The target was the sulfur carrier protein CysO from Pirellulaceae.

Target sequence: MNVIIPTSLRQHTGGLGIVDVQGLCVDEALLSLVESHPALKPQLLDASGDILSHVNVFVNDTNARDMDAGATPLAESDEILLVPAIAGG

Starting nanobody, numbered sequentially along its chain: QVQLVESGGGLVQAGGSLRLSCAASGSISSRDLVGWYRQAPGKQRELVAAIFGESTTGYADSVKGRFTISRDNAKNTVYLQMNSLKPGDTAVYYCNLESLSPEDVPDYWGQGTQVTVSS

All complexes were computer models, so every binding outcome is a prediction rather than a measurement.

## Mutant 1: A50->N/L100->E

In the starting binder, A50 in CDR2 grazed target I86, and L100 in CDR3 packed against target P6. The mutant was predicted to bind worse, and the start remained the running best. No reliable pose emerged. Both mutations put polar groups against nonpolar surface, so either could have been responsible.

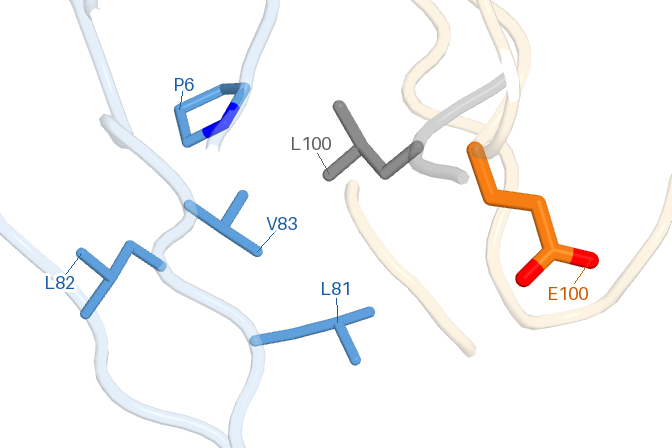
L100->E is overlaid on the earlier pose near target P6, L81 and V83, with the old side chain gray, the new one orange and target residues blue. In every panel, a dashed line is a polar contact in that particular model; only those that persist from model to model count as bonds in the text.

## Mutant 2: L33->Y/T57->M/Y59->F/V105->L

L33 in CDR1 lightly touched target V83, while T57 and Y59 in CDR2 grazed target A85 and I86, respectively. V105 in CDR3 had no steady contact. A predicted gain made this mutant the running best.

Y33 packed on target V83 and hydrogen-bonded to the backbone of P84. M57 lay against target N56, F58, V83 and A85 and formed a backbone-to-backbone hydrogen bond with I86. F59 and L105 added little contact. Fuller coverage of this largely nonpolar patch probably helped, although no mutation was isolated.

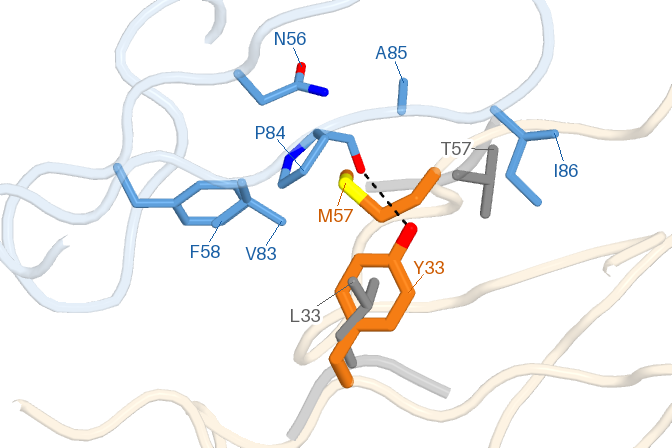
T57->M and L33->Y are shown with target N56, F58 and V83 through I86.

## Mutant 3: F52->Y

F52 in CDR2 packed against target F58 and V83. Predicted binding was essentially unchanged, and the mutation was not kept. Tyrosine preserved both contacts, suggesting that the ring did the work and the hydroxyl added little.

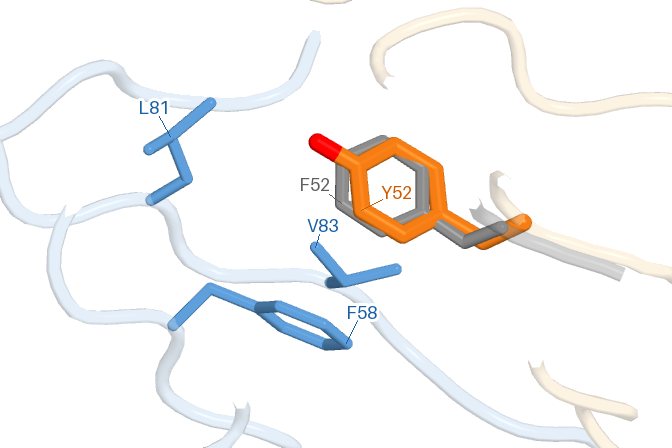
F52->Y is shown with target F58, L81 and V83.

## Mutant 4: R31->E/Y33->E/G58->D/L100->S

R31 in CDR1 formed a salt bridge with target E79 and packed on L81. Y33 engaged target V83 and P84, G58 in CDR2 grazed target I86, and L100 now rested on target L81 and V83. The predicted loss was large, with no dependable pose. Reversing the charge opposite target E79 probably caused repulsion, while the other mutations made hydrophobic contact sites polar.

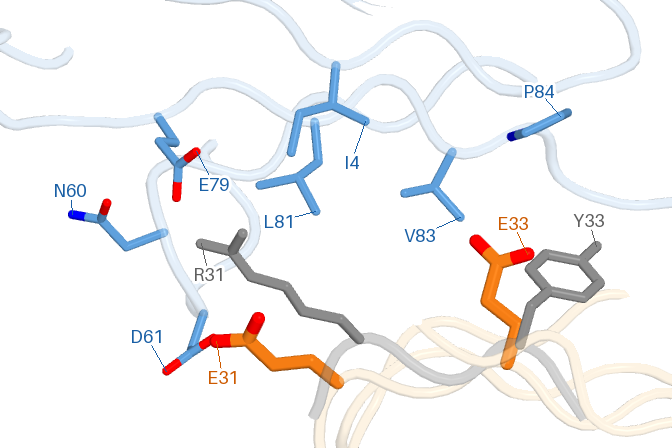
Y33->E and R31->E are overlaid on the earlier pose near target D61, E79, V83 and P84.

## Mutant 5: E98->D

E98 in CDR3 hydrogen-bonded to target T7. The shorter acid was predicted to bind worse and was set aside. D98 kept that bond and added packing and a backbone hydrogen bond at target T7. Elsewhere, L100 gained target P6, but S30 lost its hydrogen bond to target D61 and M57 left target F58. These mixed changes did not clearly explain the loss.

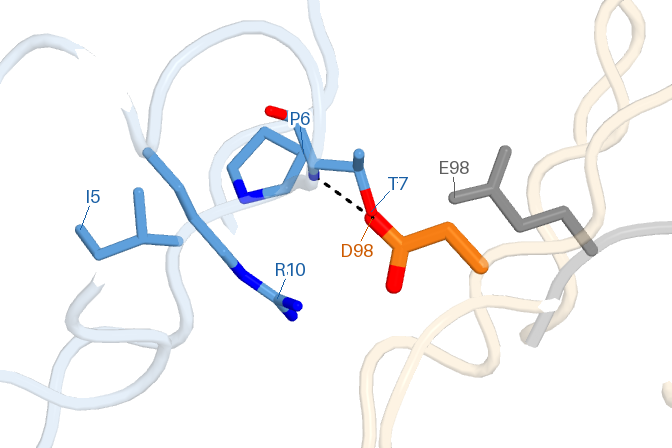
E98->D is shown with target P6, T7 and R10.

## Mutant 6: S55->E/E103->S

S55 in CDR2 skimmed target F58, and E103 in CDR3 shared a backbone hydrogen bond with target R10. Predicted binding stayed about level, so mutant 2 remained the running best. E55 gained a salt bridge to target R65 and a hydrogen bond to N63, but sat near the like-charged D66. S103 only brushed target R10 and its surroundings. The gains and penalties may have cancelled.

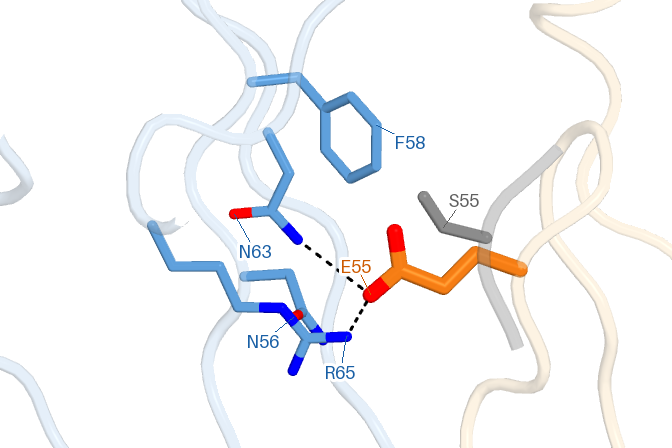
S55->E is shown with target N56, F58, N63 and R65.

## Mutant 7: R31->Q/L100->P

R31 paired with target E79 and packed on L81, while L100 contacted target L81 and V83. This mutant was predicted to bind far worse and could not be placed reliably. Glutamine lacked the charge for a salt bridge, and proline may have distorted CDR3.

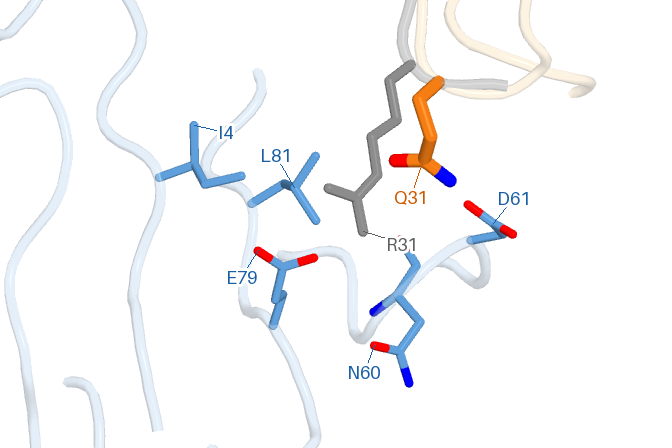
R31->Q is overlaid on the earlier pose near target D61, E79 and L81.

## Mutant 8: Y33->E/F52->W/S55->I/E98->R

Y33 engaged target V83 and P84, F52 packed on target F58 and V83, S55 grazed target F58, and E98 bonded to target T7. A large predicted loss followed, and the pose was unresolved. Plausible causes included removal of the Y33 ring, crowding by tryptophan, and a positive charge near target R10.

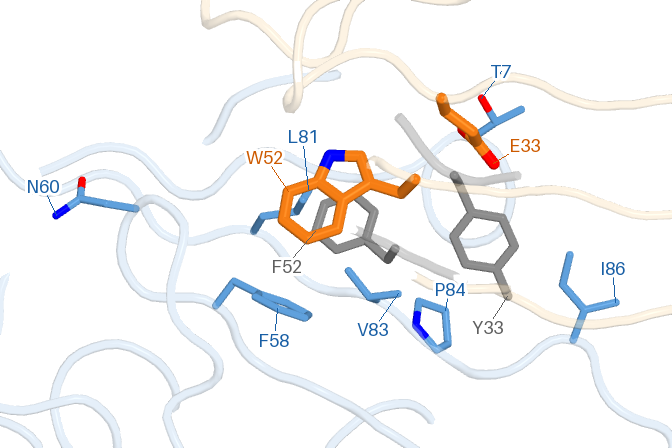
F52->W and Y33->E are shown with target F58, L81, V83 and P84.

## Mutant 9: P106->G

P106 in CDR3 made no steady contact with the target. The mutant was predicted to bind better and became the running best. G106 made no steady contact either, but E98 gained packing on target P6 and T7 and a hydrogen bond to the T7 backbone. Some contacts lapsed, including S101 with target R10 and P102 with target I18. Replacing rigid proline with flexible glycine probably let the loop settle differently.

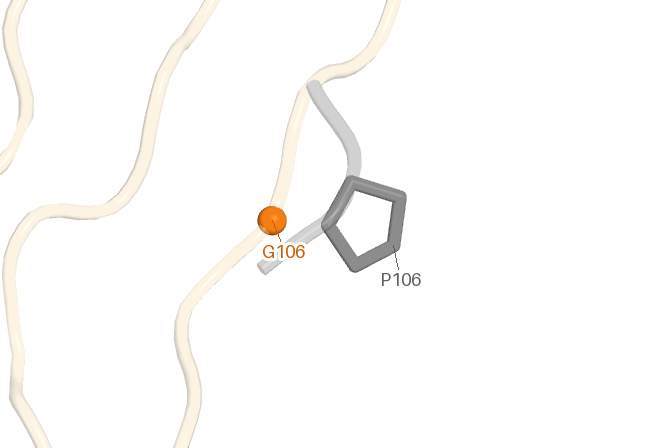
P106->G is shown with the two binders superimposed and no target residue near enough to draw.

## Mutant 10: I28->L/E98->D

I28 in CDR1 had no steady contact. E98 now packed on target P6 and T7, hydrogen-bonded to the side chain and backbone of T7, and formed a salt bridge with R10. The pair gave a predicted gain and was carried forward.

L28 stayed off the interface. D98 kept the target T7 contacts but lost P6 and R10, while binder D107 gained packing on T7. Because E98->D alone had been unfavorable in mutant 5, the difference may have come from L28 or from the loop now containing G106.

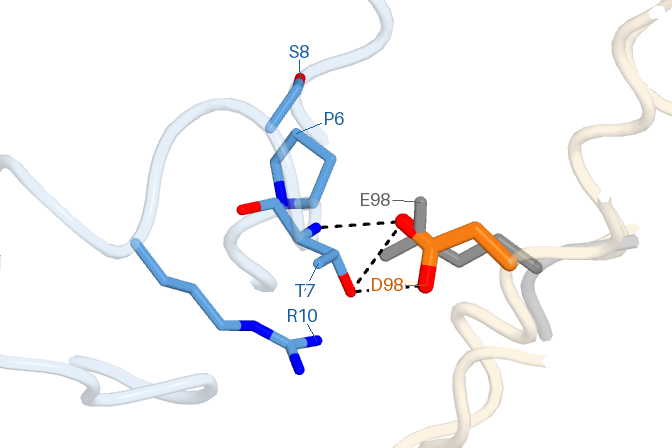
E98->D is shown with target P6, T7, S8 and R10.

## Mutant 11: L100->I/L105->F

In the running best, L100 packed on target I4 and P6, and L105 on target G17 and I18. Predicted binding fell sharply. I100 exchanged target P6 for L81, F105 exchanged target I18 for R10, and P102 lost target I4. Both replacements were hydrophobic, which suggested that side-chain shape mattered at one or both sites.

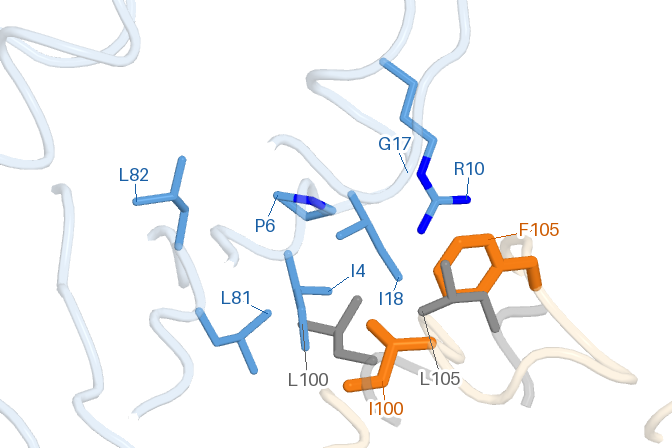
L100->I and L105->F are shown with target I4, P6, R10, G17, I18 and L81.

## Mutant 12: M57->V/G58->L/L100->S/P102->Y

M57 packed on target V83 and A85 and bonded to the I86 backbone, which residue G58 also lay near. In CDR3, L100 covered target I4 and P6, and P102 touched I4. The mutant was predicted to bind much worse and had no trustworthy pose. Smaller residues at 57 and 100 may have left gaps, while larger ones at 58 and 102 may have clashed.

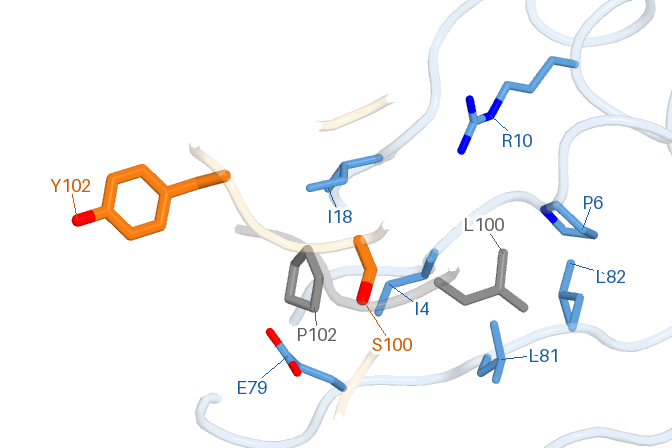
L100->S and P102->Y are shown with target I4, P6, I18 and L81.

## Mutant 13: F59->L

F59 made only slight contact with target I86. Leucine produced a predicted loss and was not retained. It grazed I86 in the same way, so the contacts offered no explanation.

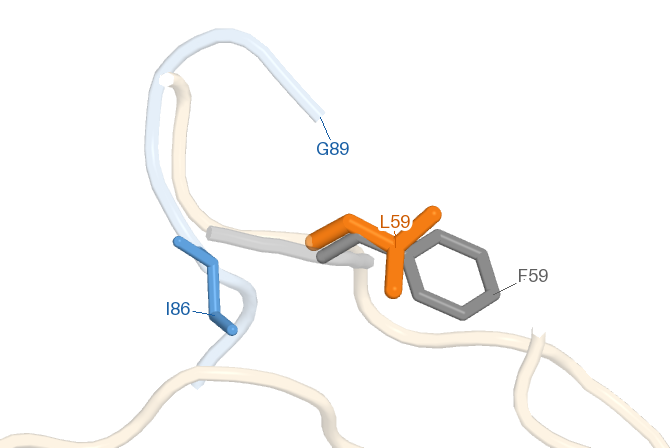
F59->L is shown with target I86 and G89.

## Mutant 14: G58->I/D98->E

G58 skimmed target I86, and D98 packed on and hydrogen-bonded to target T7. The outcome was a large predicted loss. E98 kept the T7 contacts and added target P6. I58 packed on target A85, but neighboring M57 lost target V83, A85 and its backbone bond to I86. Bulk at 58 may have displaced M57, although its effect was not isolated.

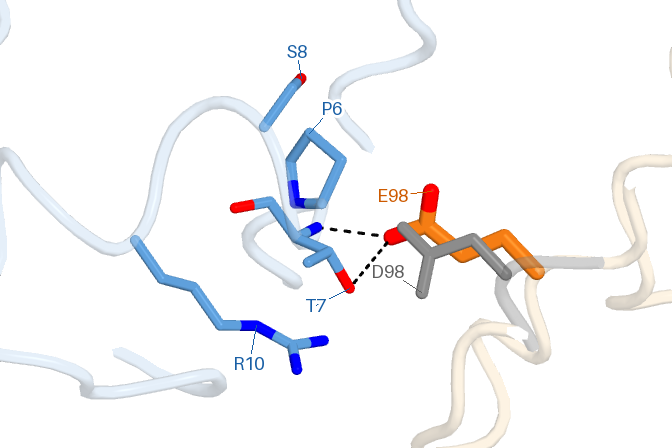
D98->E is shown with target P6, T7, S8 and R10.

## Mutant 15: M57->Y/F59->T/D98->E/L105->I

M57 engaged target V83, A85 and I86, and F59 grazed I86. D98 held target T7, and L105 packed on target G17 and I18. This combination was predicted to bind far worse. Y57 and T59 only brushed the target around I86, and I105 had no steady contact. E98 kept target T7 and added P6, while D107 lost T7. Weakened packing in both CDR2 and CDR3 was the likely cause.

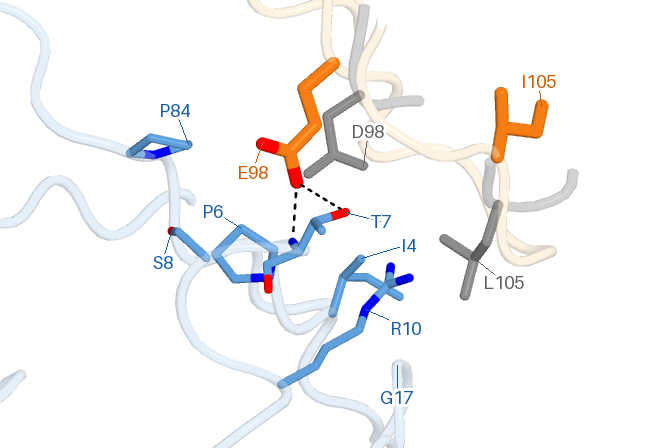
D98->E and L105->I are shown with target P6, T7, R10 and G17.

## Mutant 16: Y33->L/F59->L/D98->V/L105->Y

Y33 packed on target V83 and P84 and bonded to the P84 backbone, and F59 grazed target I86. D98 bonded to target T7, while L105 lay on target G17 and I18. The predicted loss was severe, and no credible pose was found. L33 and V98 could not form side-chain hydrogen bonds, which probably compounded the cost of F59->L, already unfavorable alone.

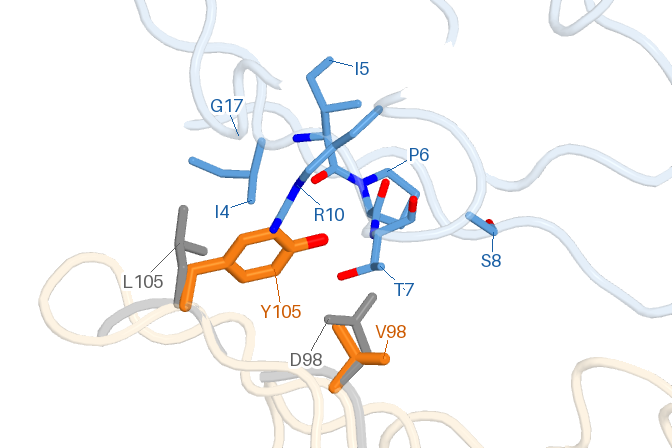
L105->Y and D98->V are overlaid on the earlier pose near target P6, T7, R10 and G17.

## Mutant 17: F52->H/G58->T

F52 packed on target F58 and V83, and binder G58 lightly touched target I86. The mutant was predicted to bind much worse, with an uncertain pose. Histidine's smaller, more polar ring may have suited the patch poorly, and threonine may have crowded a site that fitted glycine.

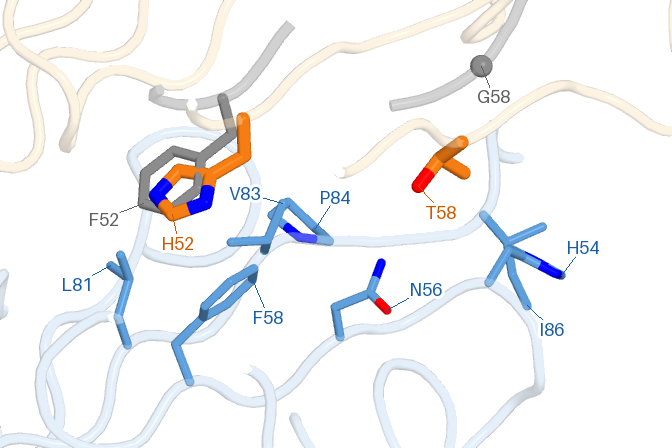
F52->H and G58->T are shown with target F58, V83, P84 and I86.

## Final design and target preferences

The overall best was mutant 10, carrying I28->L/L33->Y/T57->M/Y59->F/E98->D/V105->L/P106->G. It was predicted to bind far better than the start, with a confidently modeled interface.

Final sequence: QVQLVESGGGLVQAGGSLRLSCAASGSLSSRDYVGWYRQAPGKQRELVAAIFGESTMGFADSVKGRFTISRDNAKNTVYLQMNSLKPGDTAVYYCNLDSLSPEDLGDYWGQGTQVTVSS

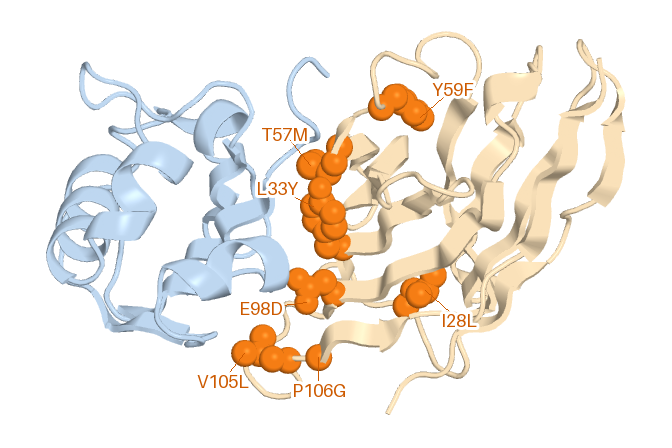
The final complex is shown with the target pale blue, the binder pale orange and side chains that differ from the start as orange spheres.

The predictions favored hydrophobic coverage of target F58 and V83 through I86. This came from a tyrosine at binder position 33 that also bonded to the target backbone, phenylalanine or tyrosine at 52, and methionine at 57, with L47 and A50 against target I86. Phenylalanine outperformed leucine at 59. At the edge of this patch, binder R31 supplied a positive charge for target D61 and E79.

In CDR3, the predictions favored a hydrogen-bonding acid at 98 for target T7, with the better length apparently depending on context. Binder L100, P102 and L105 covered target I4, P6, G17 and I18, and glycine outperformed proline at 106.

The models argued against removing the charge at 31, making the hydrophobic sites polar, replacing M57 or L100, or adding a side chain at 58. Each of these changes accompanied predicted losses, but only in combination with other mutations, so their individual costs remained uncertain.